Client: One arginine on this target, a VapC family toxin from a Candidatus Bathyarchaeota archaeon, meets both the tip and the far end of a helical minibinder.

Target: MRELPSQVLVDADFFISILRGDELAGNALRLLDKALRGEVMLQTSSETYDDIISAYRSGGYTTEEIISLLSDIRSIPHRAIPITDEIALKAMELYAEHGGRGKLHYFDAFHIATAIKTQRPLITSDRYILENAERLGIKAIDLREV

Starting binder: MRRRRRWRRRMTPEEREKARKNWEKDAEEIKKEAIEDDGLSEEAVEEIFALIDQISKIQERYLEREERRQ

Consultant: That is target Arg20. All structures and binding outcomes here come from prediction, not measurement. Edited residues are the binder's, and the residues they touch are the target's.

Client: What about valine in place of Arg9, which grazes Arg20, and histidine in place of Gln54, which hydrogen-bonds to Ser75's backbone?

Consultant: The design ranks far lower. The binder shifts, with Val9 against Ala55 and Tyr56, and His54 bonding to Asp72. Either edit could be responsible.

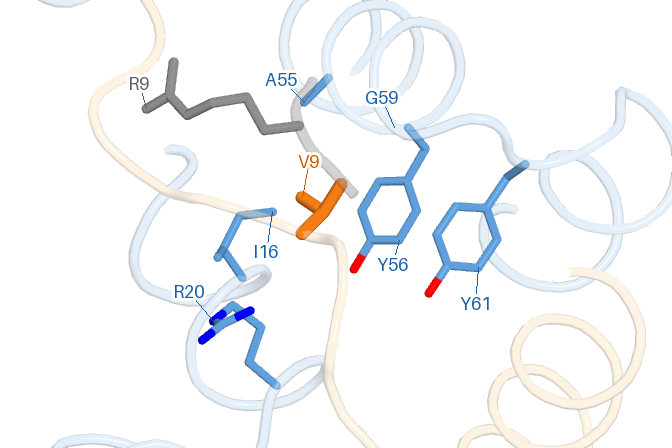
Valine in place of Arg9 near target Ala55 and Tyr56, with the old side chain gray, the new orange and the target blue. In every panel, a dashed line is a polar contact in that particular model; the text goes by what most predictions agree on, which may be fewer bonds.

Client: Take glutamine in place of Ile48, which touches Leu36; lysine in place of Arg61, paired with Asp72; tyrosine in place of Arg65, which bonds to Ser68 and Asp72; and phenylalanine in place of Arg69, against target Tyr61.

Consultant: Predicted binding is greatly reduced. Lys61 keeps the salt bridge, but Tyr65 loses its polar contacts, and Gln48 puts an amide against greasy Leu36. Both may be costly.

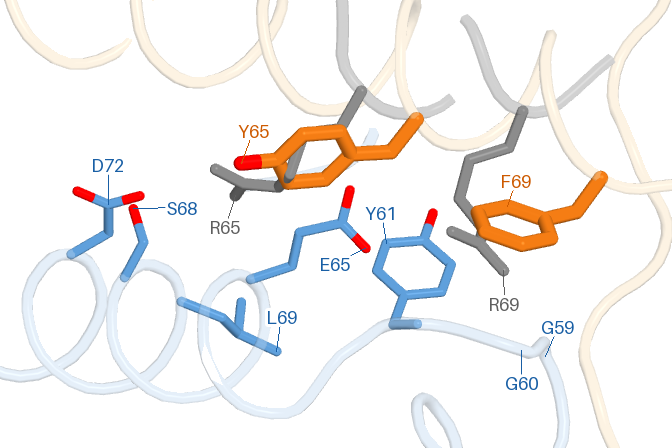
Tyrosine and phenylalanine in place of Arg65 and Arg69, near target Tyr61 and Glu65.

Client: And glutamine in place of Arg5, which pairs with Asp13, Asp51 and Asp108, plus methionine in place of Glu66, which bonds to Tyr61?

Consultant: Predicted binding is essentially unchanged. Gln5 finds no steady partner, but binder Arg3 reaches Asp108 and Asp126, perhaps compensating.

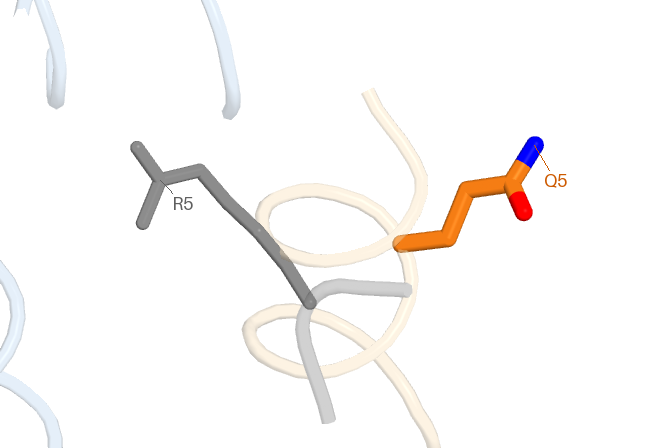
Glutamine in place of Arg5, with no target residue close enough to draw.

Client: Consider tyrosine in place of Arg6, which bonds to Ser17 and Asp22; methionine in place of Leu40, against Arg37; tyrosine in place of Leu51, against Leu32, Leu36 and Pro77; and aspartate in place of Gln54, Ser75's partner.

Consultant: It underperforms badly in silico. The pose moves, Tyr6 forms no salt bridge, Tyr51 loses Leu32 and Asp54 has no steady contact. The blame cannot be divided.

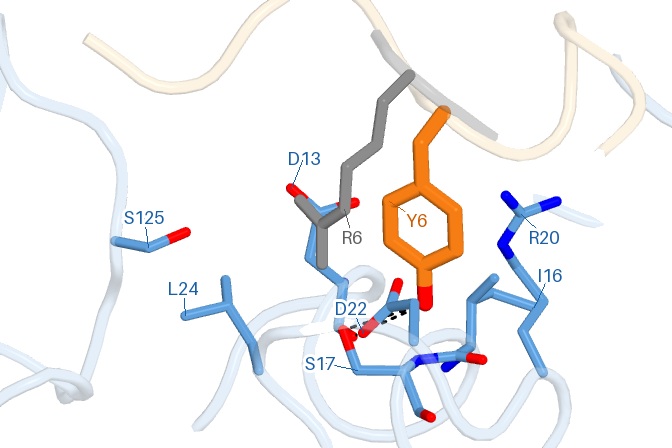
Tyrosine in place of Arg6, near target Asp13, Ile16 and Asp22.

Client: How about threonine in place of Ala19, against Gly21, and tryptophan in place of Arg61, Asp72's partner?

Consultant: These are predicted to destabilize the complex greatly. In a shifted pose, Thr19 bonds to Gly21's backbone and Trp61 lies on target Tyr61 and Glu65. Packing probably cannot replace the lost charge pair.

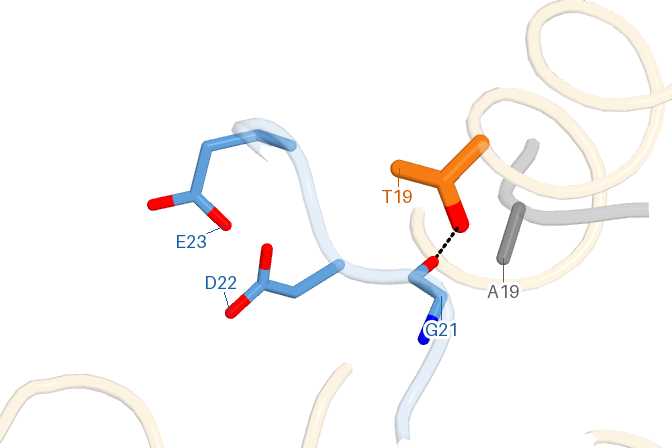
Threonine in place of Ala19, beside target Gly21, Asp22 and Glu23.

Client: Suppose we put leucine in place of Ala27, barely reaching Leu29, and methionine in place of Leu63, barely reaching Leu19 and Arg20.

Consultant: That ranks lower. Leu27 now rests on Leu29 and Met63 on Arg20, while binder Gln54 loses its bond to Ser75. The contacts offer no clear explanation.

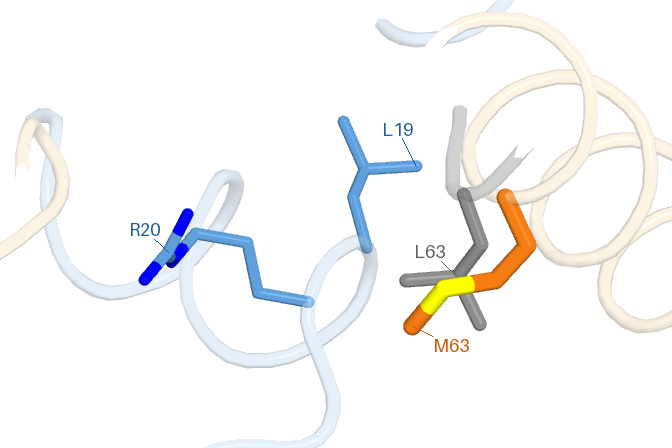
Methionine in place of Leu63, near target Leu19 and Arg20.

Client: What of phenylalanine in place of Ile48, against Leu36, and glutamine in place of Arg69, against Tyr61?

Consultant: The pair is predicted to be deleterious. Phe48 extends to Asp33, Gln69 trades Tyr61 for Gly59's backbone, and binder Tyr62 loses target Arg20. The fit along this helix may be disturbed.

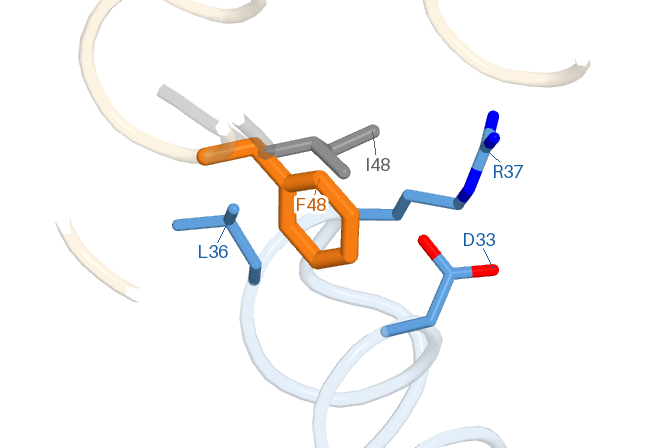
Phenylalanine in place of Ile48, near target Asp33 and Leu36.

Client: And lysine in place of Arg3, which bonds to His105, with histidine in place of Arg69, against Tyr61?

Consultant: This outperforms the parent in silico and becomes the new parent. Lys3 has no steady contact, while His69 keeps Tyr61 and hydrogen-bonds to Glu65. A ring that both packs and bonds may suit that spot, though neither edit is isolated.

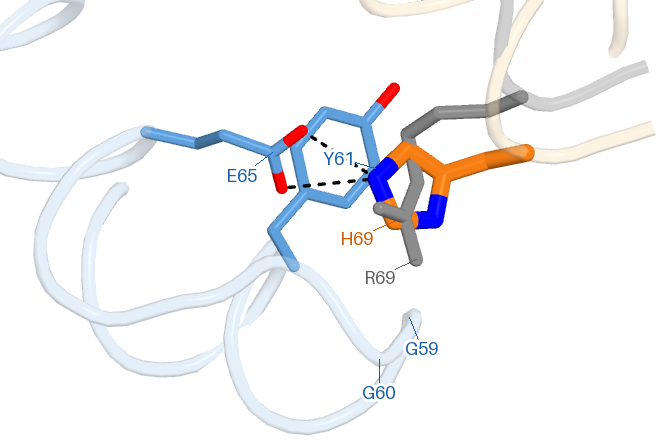
Histidine in place of Arg69, beside target Tyr61 and Glu65.

Client: Take methionine in place of Trp7, which touches Asp13, Ile16, Arg20, Ala55 and Tyr56; glutamine in place of Glu33, paired with Arg30; histidine in place of Ile58, against Leu19 and Asp72; and glutamate in place of His69, Glu65's partner.

Consultant: Predicted binding is sharply reduced. The binder shifts and Met7 moves toward Gly59 and Tyr61. His58 bonds to Asp72, but Gln33 loses Arg30, and Glu69, possibly repelled by Glu65, holds nothing. Losing the broad tryptophan ring is a plausible contributor.

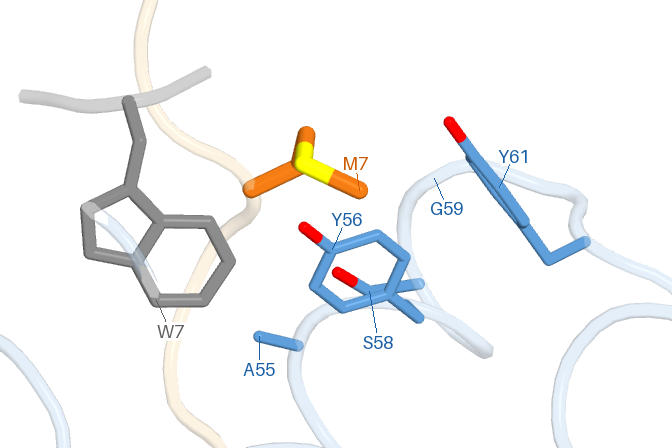
Methionine in place of Trp7, near target Tyr56, Gly59 and Tyr61.

Client: What about valine in place of Ile30, against Leu29, Arg30 and Asp33, and leucine in place of Arg65, which bonds to Ser68 and Asp72?

Consultant: Together they are predicted to be neutral, so the parent stays. Val30 keeps Leu29 and Arg30, and Leu65 lies against Tyr61 and Glu65. Arg65's salt bridge appears dispensable.

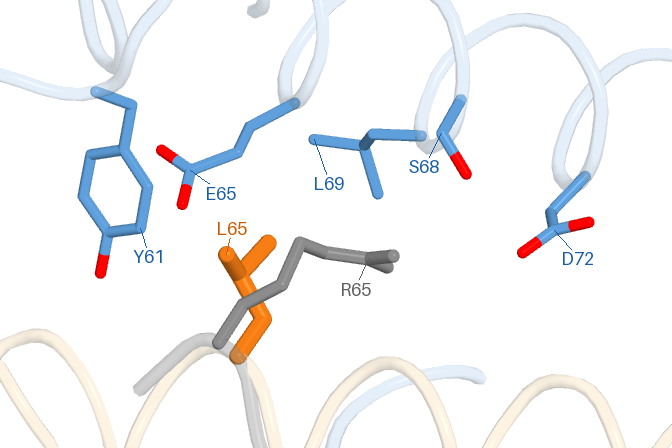
Leucine in place of Arg65, near target Tyr61 and Glu65.

Client: And leucine in place of Ala34, which grazes Arg37, with tyrosine in place of that same Arg65?

Consultant: It ranks much lower. Leu34 barely reaches the target, Tyr65 touches Tyr61, Glu65 and Leu69, and binder Ile58 loses target Leu19. Since leucine is tolerated at 65, the ring's bulk is a likelier problem than lost charge, though Leu34 may contribute.

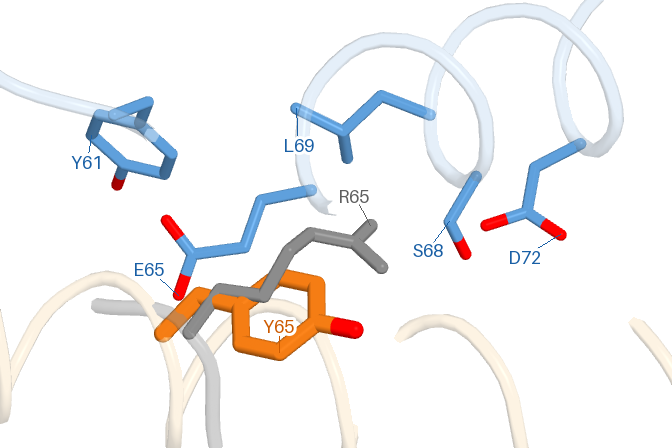
Tyrosine in place of Arg65, near target Tyr61, Glu65 and Leu69.

Client: Consider glutamine in place of Arg5, now paired with Asp51, and leucine in place of Ile30, against Leu29, Arg30 and Asp33.

Consultant: The design underperforms in silico. Gln5 again holds nothing, while Leu30 keeps the same partners. The glutamine is tolerated in an earlier design, so leucine's different branching may matter, but the contacts don't settle it.

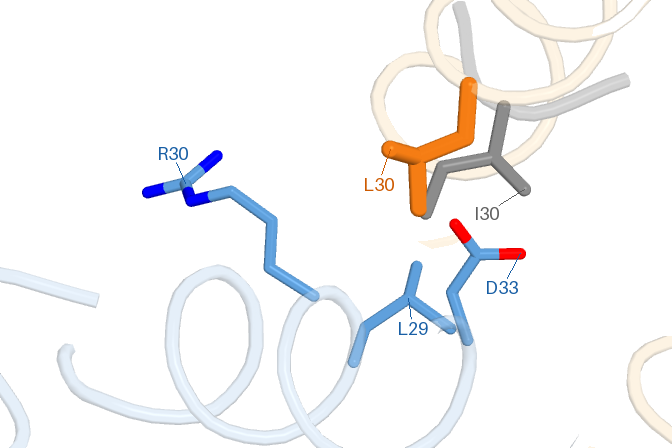
Leucine in place of Ile30, beside target Leu29, Arg30 and Asp33.

Client: How about valine in place of Ile30 and lysine in place of Arg61 again, with methionine in place of Tyr62, which touches Leu19, Arg20, Tyr56 and Leu69, and arginine in place of His69, Glu65's partner?

Consultant: It ranks about level with the parent, which stays. Lys61 still pairs with Asp72, Met62 keeps Leu19, Tyr56 and Leu69, and Arg69 pairs with Glu65. Preserving each position's chemical role seems enough.

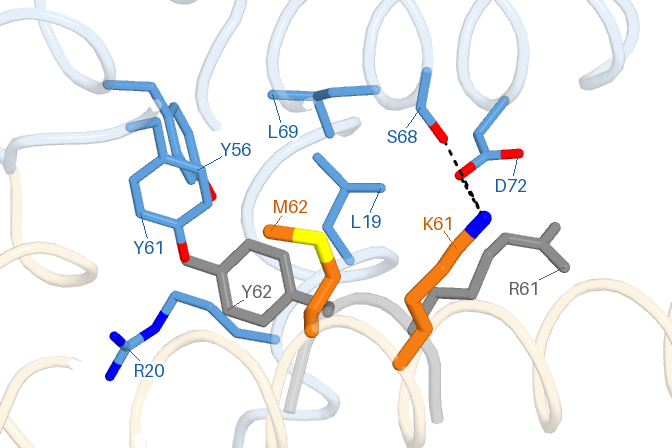
Methionine and lysine in place of Tyr62 and Arg61, near target Leu19, Tyr56 and Asp72.

Client: And lysine in place of Arg4, which has no steady contact, with valine in place of Glu33, paired with Arg30 but close to like-charged Asp33?

Consultant: These are predicted to destabilize the complex. Lys4 remains unengaged and Val33 only brushes Arg37. The lost salt bridge probably outweighs any relief from repulsion.

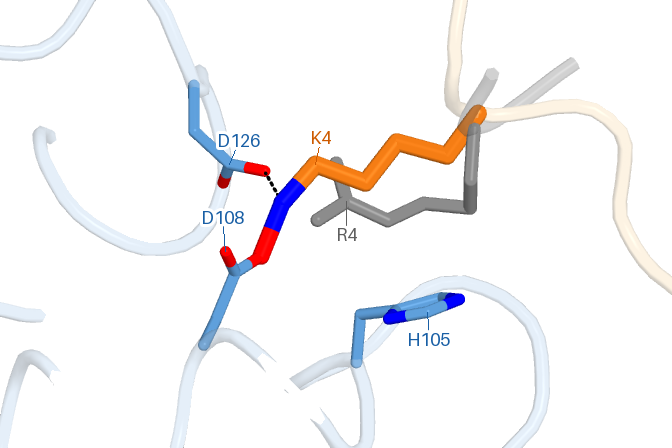
Lysine in place of Arg4, with target His105, Asp108 and Asp126.

Client: What of glutamate in place of Ala27, at the edge of Leu29, and alanine in place of Ile55, against Ile18?

Consultant: They are predicted to be strongly deleterious. Neither new residue makes steady contact. Alanine likely leaves a hydrophobic gap, and glutamate's charge may suit Leu29 poorly.

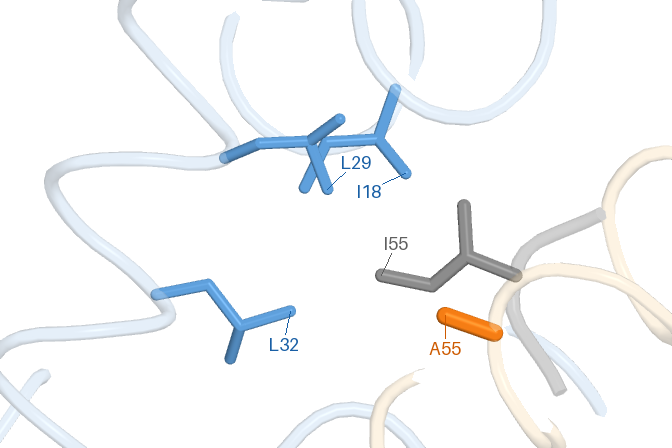
Alanine in place of Ile55, near target Ile18, Leu29 and Leu32.

Client: Take threonine in place of Arg2 and histidine in place of Arg4, both without steady contacts; phenylalanine in place of Met11, against Arg20 and Asp22; and leucine in place of Ala19, against Asp22.

Consultant: Predicted binding is improved, making this the parent. Thr2 stays free, but His4 bonds to Asp51 and nestles against Ser54, Ala55 and Phe107. Phe11 keeps both partners and binder Leu19 adds Glu23. The added contact surface may help, though no single edit can be credited.

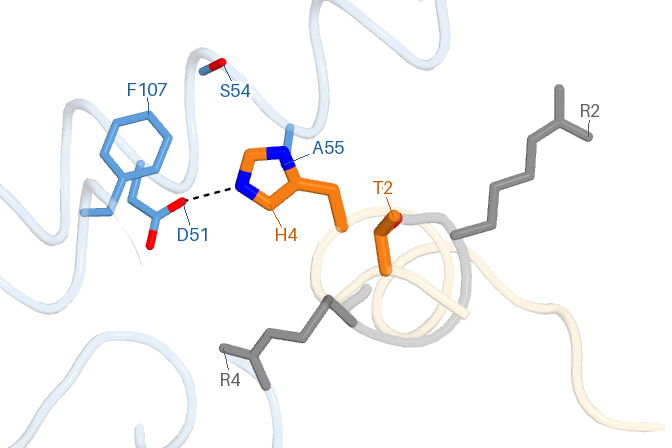
Histidine and threonine in place of Arg4 and Arg2, with target Asp51, Ser54, Ala55 and Phe107.

Client: And tryptophan in place of Ala34, which grazes Arg37, with phenylalanine in place of Arg61, Asp72's partner?

Consultant: That ranks far lower, and the parent stands. No reliable pose emerges, so there are no contacts to interpret. Crowding at 34 or lost charge at 61 are both possible causes.

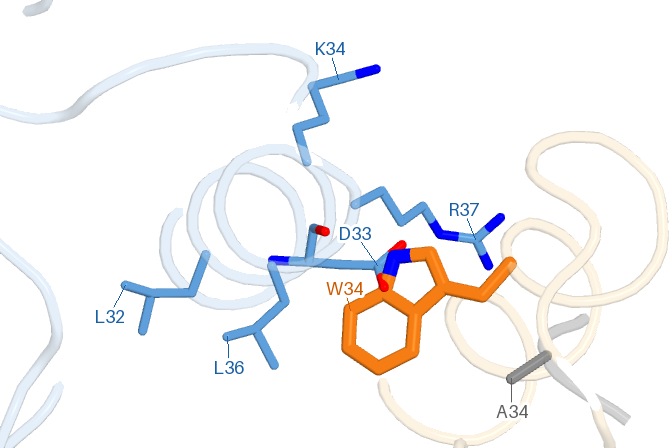
Tryptophan in place of Ala34, overlaid on the parent's pose near target Asp33 and Arg37.

Client: Which design comes out best overall?

Consultant: The one carrying Thr2, Lys3, His4, Phe11, Leu19 and His69. It ranks far higher than the start, with a confidently predicted interface.

Final binder: MTKHRRWRRRFTPEEREKLRKNWEKDAEEIKKEAIEDDGLSEEAVEEIFALIDQISKIQERYLEREERHQ

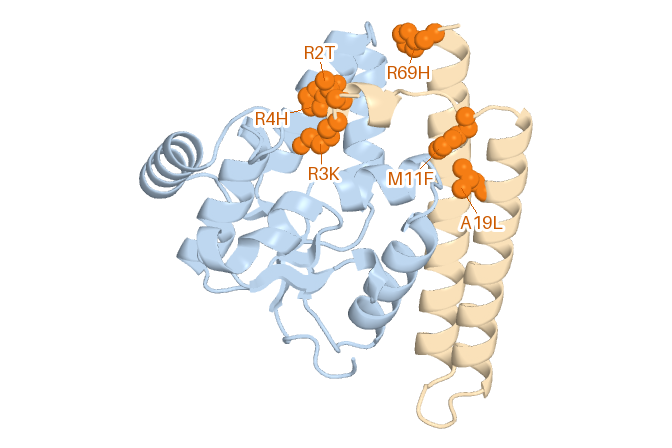
The final complex, target pale blue and binder pale orange, with changed side chains as orange spheres.

Client: So what does this target want?

Consultant: The predictions favor a hydrophobic middle: binder Trp23, Ile30, Leu51, Ile55 and Ile58 covering target Ile18, Leu19, Leu29, Leu32 and Leu36, with tyrosine or methionine at 62. At the binder's tip, they favor Trp7 against target Ile16 and Ala55, with histidine and basic residues facing the nearby aspartates. Polar partners complete the interface: binder arginine or lysine at 61 for target Asp72, Glu33 for Arg30, Gln54 for Ser75, and histidine or arginine at 69 for Glu65.

They disfavor aromatic rings at binder positions 61 and 65, bulk at 34, shrinking Ile55, and replacing Ala27 or Ile48. Because these edits all come in combinations, each preference remains an inference.